# Substitutions in a nanobody against DndE

Our target is the DNA sulfur modification protein DndE, from the Terrabacteria group.

Target sequence: MVFKLKTSKETMRVFNDISANIHLQPFALAKIAIALSIRESAELDADSFNTDTDGLELNRQTITGEYDDLFKALIINKNGCDLSEEEYFPKYLKAHLDRGAKLLYAEYKYSGSNFYNHLANLDRSI

Starting nanobody, numbered sequentially along the chain: DVQLQESGGGLVQAGGSLRLSCAASGSISKFYVTGWWRQAPGKEREFVARITYSGRIALADSVKGRFTISIDSAENTLALQMNRLKPEDTAVYYCFAYDDTDYWGQGTQVTVSS

Backbone model:
């Protein structure tokens, strides 16, 4: 069973930038990024599954924590078929995390002083 | 390397309309987000509008209800429709795109006279 995940280099850059300016911890940003990607109507494409591993190393407990069963259920539902643990965590969760980081950067970059309001609206959209 | 080129700027009277276009040398639908920023003389560049590749739109509060952003995939352009223009909208308008790299156009002048 895989308990660690390496993010893409872009995910690391995005999380470092946001953490420096908004004072959110990387583990909170990871959960938000995954949620944004799950909410996204576009399906994961081949590029989403082929992001690099040159970023942050994160423990599964840090990324999903007590919400792991919820994230897995949401990802399986979006995928339309069941996933093994070896598919879920190192493949699908990583893809959602790395795509979610790009979506999070778009919200952060283009919401300015209203970024927290965008995050609150995410809660209502899920 | 992607190049962005704005067009459609000009002089317009208050209450008028103007449509800006941004042409991209690569496929504009590949960007995670595209949008418009503006800069008035002596002021910092400020956000106007953006659209994500899945069609999610955000607008600055100052332009909500007046401006519309859209992508024309067939023409490979990003558009900003500006209605009920005010003198405060006077600025250089810049096209912006993000695909792990930030791309900016050179800007187009919009001047709104009273």
């Amino acid at each position: 069973m895989v308990f660690k995940l390496k993010t893409s280099k872009e995910t690391m850059r995005v999380f470092n930038d946001i953490s420096a300016n908004i004072h959110l911890q990387p583990f909170a940003l990871a959960k938000i990024a995954i949620a944004l990607s799950i909410r996204e109507s576009a399906e994961l494409d081949a590029d989403s599954f082929n992001t690099d591993t040159d970023g942050l190393e994160l423990n599964r407990q840090t990324i999903t924590g007590e919400y792991d069963d919820l994230f897995k259920a949401l990802i399986i539902n979006k995928n339309g078929c069941d996933l093994s643990e070896e598919e879920y965590f190192p493949k699908y969760l990583k893809a959602h995390l790395d795509r979610g980081a790009k979506l999070l950067y778009a919200e952060y970059k283009y919401s300015g002083s209203n970024f927290y309001n965008h995050l609150a609206n995410l809660d209502r959209s899920i | 390397d992607v190049q962005l080129q704005e067009s459609g700027g000009g002089l317009v009277q208050a209450g008028g309309s103007l449509r800006l276009s941004c042409a991209a040398s690569g496929s504009i639908s590949k960007f995670y987000v595209t949008g418009w920023w503006r800069q008035a003389p002596g002021k910092e560049r400020e956000f106007v509008a953006r659209i994500t590749y899945s069609g999610r739109i955000a607008l600055a509060d100052s332009v909500k209800g007046r401006f519309t952003i859209s992508i024309d995939s067939a023409e490979n352009t990003l558009a900003l429709q500006m209605n009920r223009l005010k003198p405060e909208d006077t600025a250089v308008y810049y096209c912006f795109a993000y695909d792990d790299t930030d791309y900016w156009g050179q800007g187009t002048q919009v001047t709104v006279s009273s």

Every structure and binding outcome here is a computational estimate, and none has been measured.

## S54R, R56Q and D102Y

Our first mutant combines S54R, R56Q and D102Y, and it is predicted to bind worse than the starting design. In the nanobody's CDR2, S54 hydrogen bonds to target E40, while R56 lies near the like charge of target R39. In CDR3, D102 only grazes target Y105 and K109. The mutant has no reliable placement, so we cannot tell which change is costly.

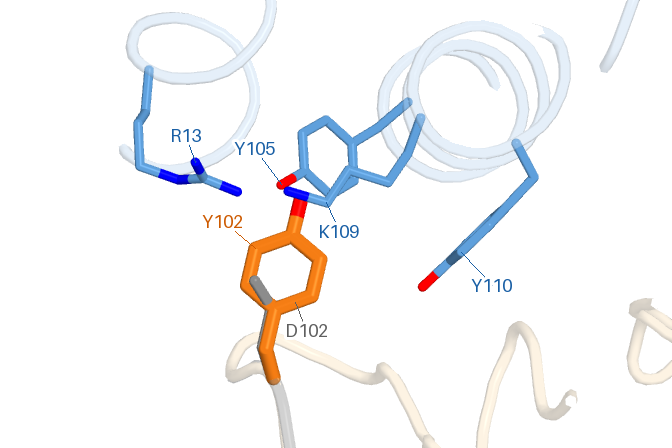
D102Y, overlaid on the earlier pose near target R13, Y105, K109 and Y110, with the old side chain gray, the new one orange and target residues blue. Only one of the repeated predictions is pictured each time, with dashes for its possible hydrogen bonds; only those that persist from model to model count as bonds in the text.

## F96W

With F96W alone, predicted binding is again worse. The CDR3 phenylalanine rests against target Y110, and with tryptophan the modelled complex becomes uncertain. Perhaps the larger double ring does not fit here.

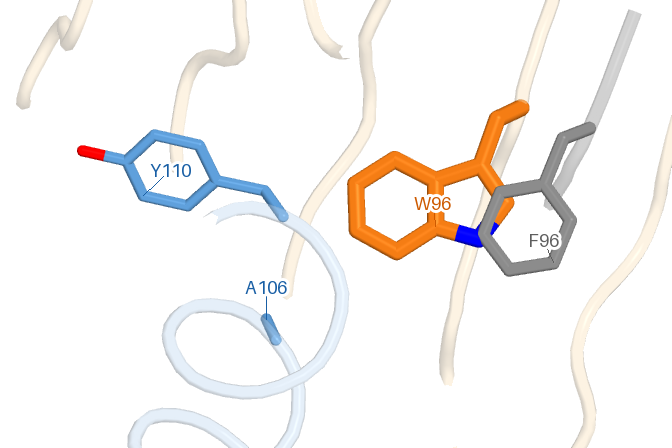
F96W with target A106 and Y110.

## T34N, Y53R and D99L

Next come T34N, Y53R and D99L, together predicted to bind worse than the start. Nanobody T34 and D99 have no consistent partner, but Y53 in CDR2 leans on target E40. You might expect arginine to pair well with that glutamate, yet no dependable pose emerges to show it.

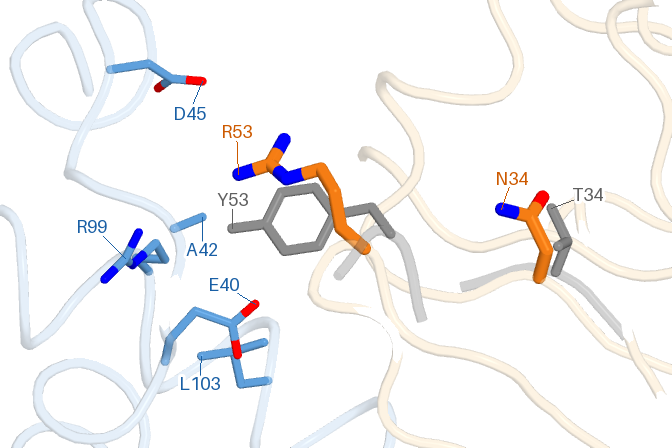
Y53R and T34N with target E40, A42, D45, R99 and L103.

## S29T, T101G and D102E

The mutant with S29T, T101G and D102E is predicted to bind better. Nanobody positions 29 and 101 make no lasting contact before or after. At 102, however, glutamate lies against target Y110 and hydrogen bonds to it, plausibly thanks to its extra methylene. Nanobody Y32 also reaches target R99, and D99 forms a salt bridge with target K102. All three substitutions carry forward.

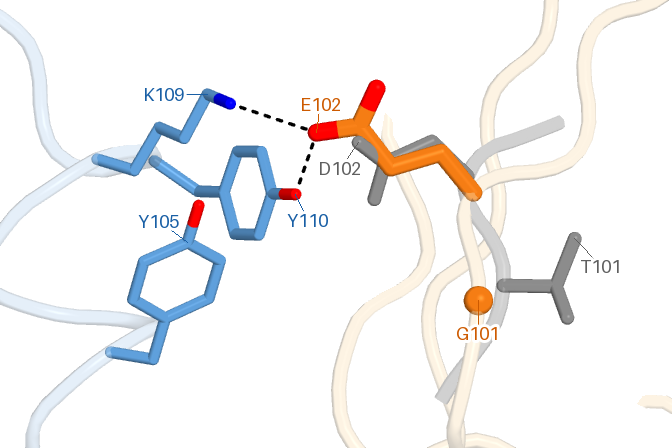
D102E and T101G with target Y105, K109 and Y110.

## F96Y

Now we add a hydroxyl with F96Y, and the mutant is expected to bind worse than the best design so far. Phenylalanine sits against target Y110, whereas tyrosine merely brushes target Y105. Nanobody Y32 also lets go of target R99, and framework F47 leaves target S111 and G112. In this arrangement, the hydroxyl seems hard to accommodate.

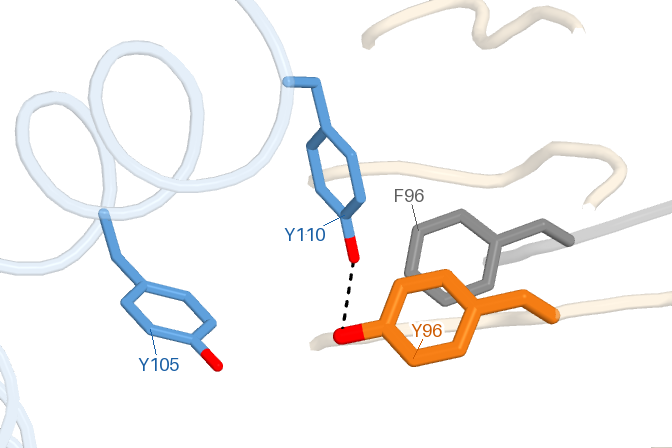
F96Y with target Y105 and Y110.

## D99K and E102D

Pairing D99K with E102D makes predicted binding worse. The charge reversal at nanobody position 99 removes the salt bridge to target K102, and neighboring D100 loses its bridge to that lysine too. Aspartate at 102 keeps the hydrogen bond to target Y110 but no longer nestles against it. Either substitution could account for the decline.

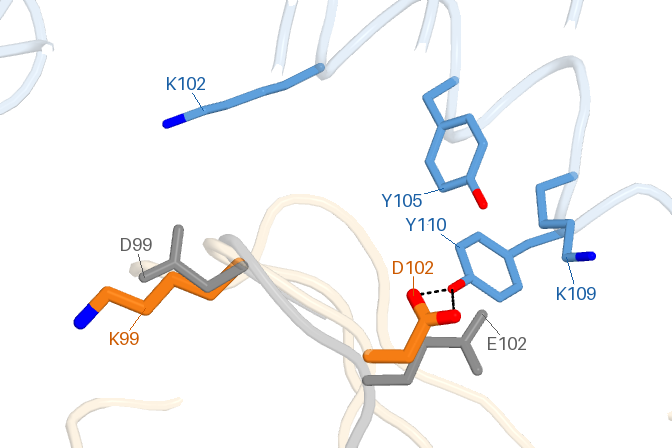
E102D and D99K with target K102, Y105, K109 and Y110.

## R50I and D99L

Take R50I with D99L: this mutant is predicted to bind better. Look at what it gives up. In CDR2, R50 forms a salt bridge with target E107 and hydrogen bonds to target S111 and the backbone of Y110. Isoleucine keeps only the packing against Y110. Leucine at 99, meanwhile, cannot form the salt bridge to target K102.

But the nanobody shifts. Its W37 moves from target Y110 to K109, T52 meets Y110, and Y53 gains target L103. The new fit may outweigh the lost polar contacts, though we cannot credit either substitution alone. We keep both.

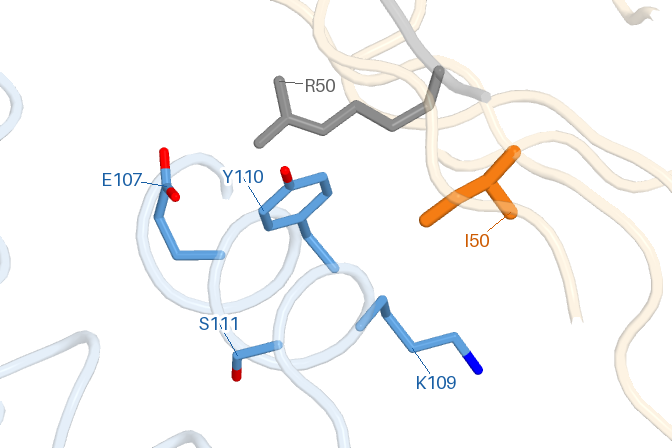
R50I with target E107, K109, Y110 and S111.

## Y53L, R56K and D100T

For Y53L, R56K and D100T together, the prediction is much worse binding. Nanobody Y53 now lies across target L103, A106 and E107, hydrogen bonding to the last; leucine only skims target E40 and L103. Lysine at 56 preserves arginine's salt bridge to target E107 but loses its packing against Y110. Position 100 stays peripheral, while nanobody W37 and F96 both come away from target K109. The smaller CDR2 side chains probably cover this surface less well.

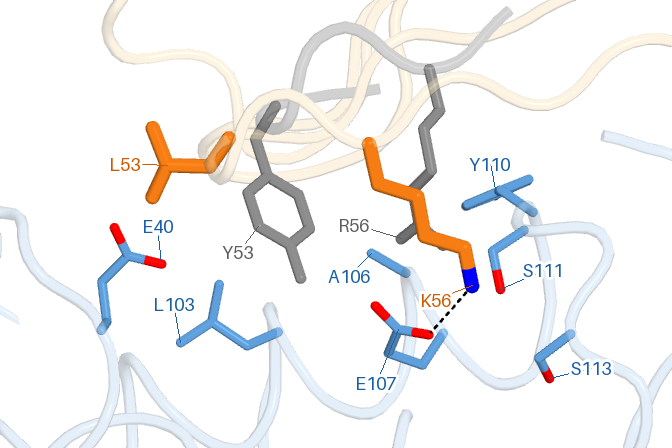
Y53L and R56K with target E40, L103, A106, E107 and Y110.

## Y32W and Y98F

Y32W and Y98F keep both positions aromatic, and the mutant is predicted to bind far worse. In CDR1, Y32 rests on target K102 and L103. In CDR3, Y98 fits against target E10, K102 and Y105 and hydrogen bonds to E10. Phenylalanine lacks the hydroxyl, and tryptophan may crowd its site, but without a trustworthy pose these remain guesses.

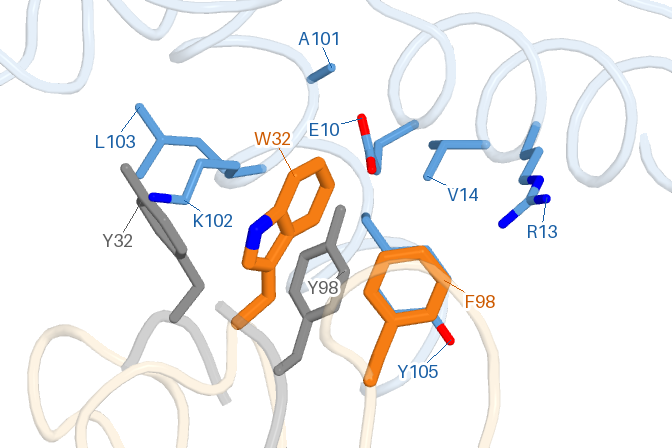
Y32W and Y98F with target E10, K102, L103 and Y105.

## Y32P, Y98R and L99A

What about Y32P, Y98R and L99A? Predicted binding is far worse, with no well-defined complex. Nanobody L99 hardly meets target K102, so the tyrosines are the likelier losses. Proline removes the aromatic face from target K102 and L103 and constrains the loop. Arginine could pair with target E10, but would also sit near the positive K102.

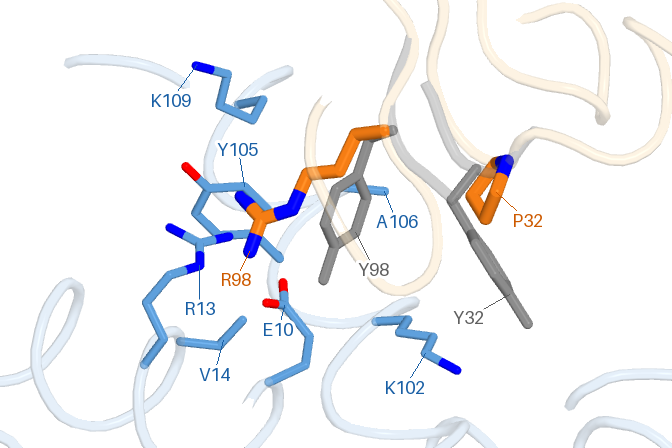
Y98R and Y32P, overlaid on the earlier pose near target E10, R13, K102 and Y105.

## F96Y

We return to F96Y, and this time the mutant is predicted to bind better. Since the shift that came with R50I and D99L, nanobody position 96 faces target K109 instead of Y110, and both rings lie against that lysine. The new contacts appear at nanobody E102, which now meets target R13 and forms a salt bridge with it.

So the same substitution has opposite effects in two backgrounds, perhaps because the hydroxyl suits its new surroundings. Y96 joins the best design so far.

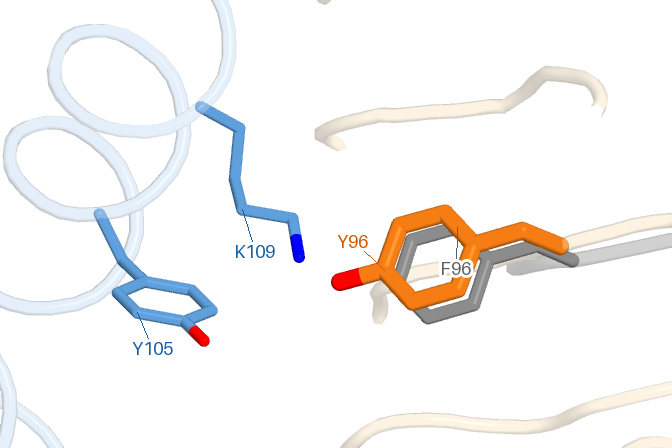
F96Y with target Y105 and K109.

## Y98E, D100N and G101K

The CDR3 mutant Y98E, D100N and G101K is expected to bind much worse, and its placement is unresolved. Nanobody D100 and G101 make only glancing contact near target E10. Suspicion therefore falls on position 98, where glutamate removes the ring and would bring a negative charge up to E10.

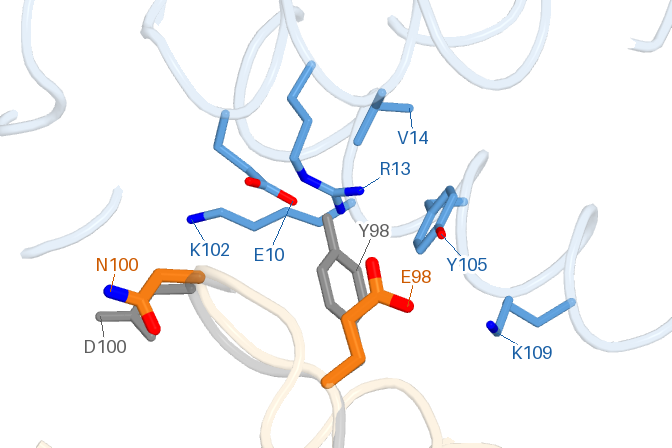
Y98E and D100N, overlaid on the earlier pose near target E10, R13, K102 and Y105.

## Y98I and L99P

Combining Y98I with L99P also gives far worse predicted binding and no convincing pose. Isoleucine offers neither a hydrogen bond to target E10 nor a flat face for target K102 and Y105. Proline replaces a marginal contact with K102, but it may also distort CDR3.

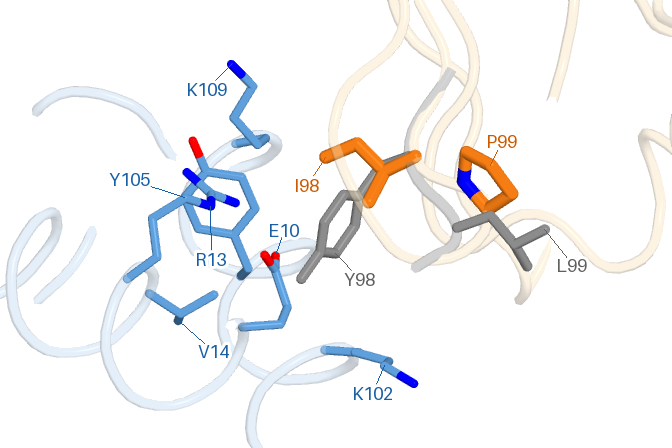
Y98I and L99P, overlaid on the earlier pose near target E10, K102 and Y105.

## V33A and T34I

With V33A and T34I in CDR1, the mutant is predicted to bind better. Alanine touches target A106 just as valine does, and neither residue at 34 has a consistent partner. Around them, contacts are traded. Nanobody Y32 regains target R99, F47 meets target Y110, and Y53 moves from target A106 to E40, while I50 leaves target K109 and T52 leaves Y110.

The smaller alanine might let the loop settle differently, but the contacts do not clearly explain the gain. Both substitutions stay.

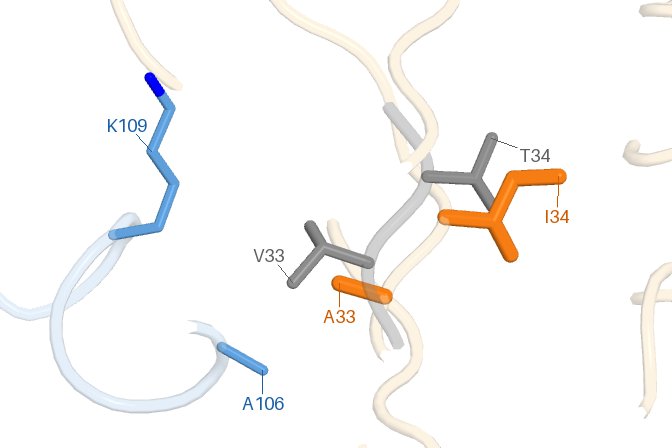
V33A and T34I with target A106 and K109.

## I50D, Y96F and Y98R

Put I50D, Y96F and Y98R together, and predicted binding becomes much worse, leaving no pose we can trust. Aspartate puts a charge where isoleucine meets target Y110. Phenylalanine undoes the earlier gain beside target K109, and arginine removes the tyrosine that engages target E10, K102 and Y105. All three could contribute.

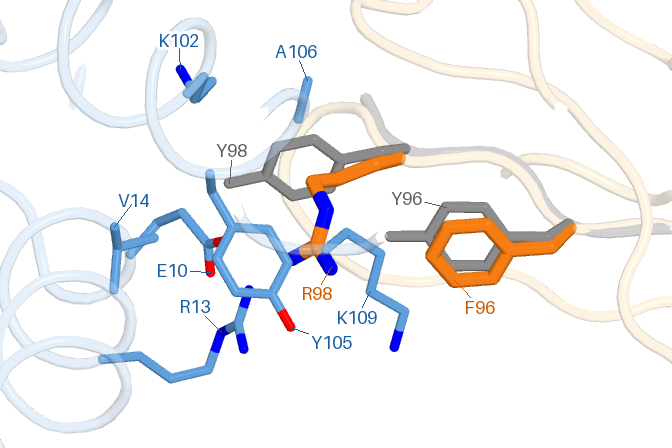
Y98R and Y96F, overlaid on the earlier pose near target E10, K102, Y105 and K109.

## Y32D and A58V

The mutant carrying Y32D and A58V is predicted to bind far worse, again with an uncertain pose. Nanobody Y32 spans target R99, K102 and L103. Aspartate might attract the basic residues, but it cannot supply that broad surface. In CDR2, A58 abuts target Y110, where valine may be too bulky.

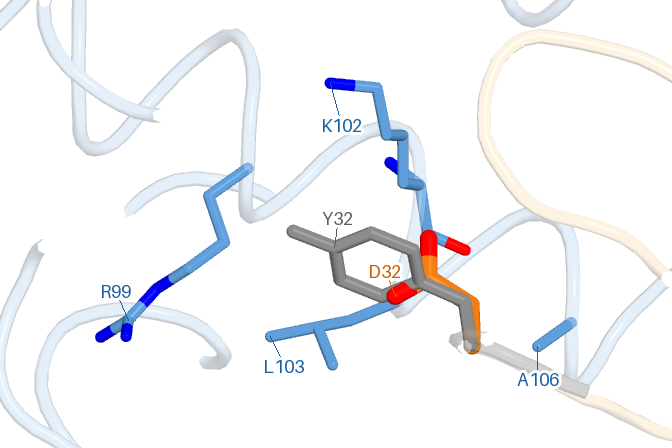
Y32D, overlaid on the earlier pose near target R99, K102, L103 and A106.

## The resulting design

Our best design overall carries S29T, V33A, T34I, R50I, F96Y, D99L, T101G and D102E. It is predicted to bind far better than the start, and its interface is modelled with confidence.

Final sequence: DVQLQESGGGLVQAGGSLRLSCAASGSITKFYAIGWWRQAPGKEREFVAIITYSGRIALADSVKGRFTISIDSAENTLALQMNRLKPEDTAVYYCYAYLDGEYWGQGTQVTVSS

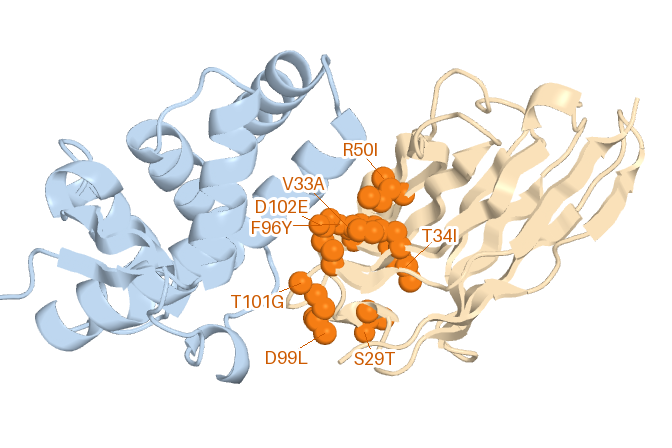
The whole final complex, with the target pale blue, the nanobody pale orange and side chains that differ from the start as orange spheres.

## What DndE wants from a binder

The predictions favor tyrosines along the target helix that runs from R99 to Y110. Nanobody Y32 covers target R99, K102 and L103; Y53 covers L103 and the loop residues E40 and A42; and Y98 lies against K102 and Y105 while hydrogen bonding to E10. Every mutant replacing one of these is predicted to bind worse, although each includes other substitutions.

They also favor nonpolar contacts further along, with nanobody A33 against target A106, and F47, I50 and A58 around target Y110. Target K109 takes the rings of nanobody W37 and Y96, the latter favored only after the pose shifts.

Charge appears useful where it has a partner. Nanobody R56 pairs with target E107, despite nearby R39, and E102 pairs with target R13 and K109 while hydrogen bonding to Y105.

The predictions argue against swapping the anchoring tyrosines for charged or aliphatic residues and, in the starting pose at least, against tryptophan at 96. They also caution against preserving every salt bridge, since this design improves in a step that gives up those at nanobody positions 50 and 99.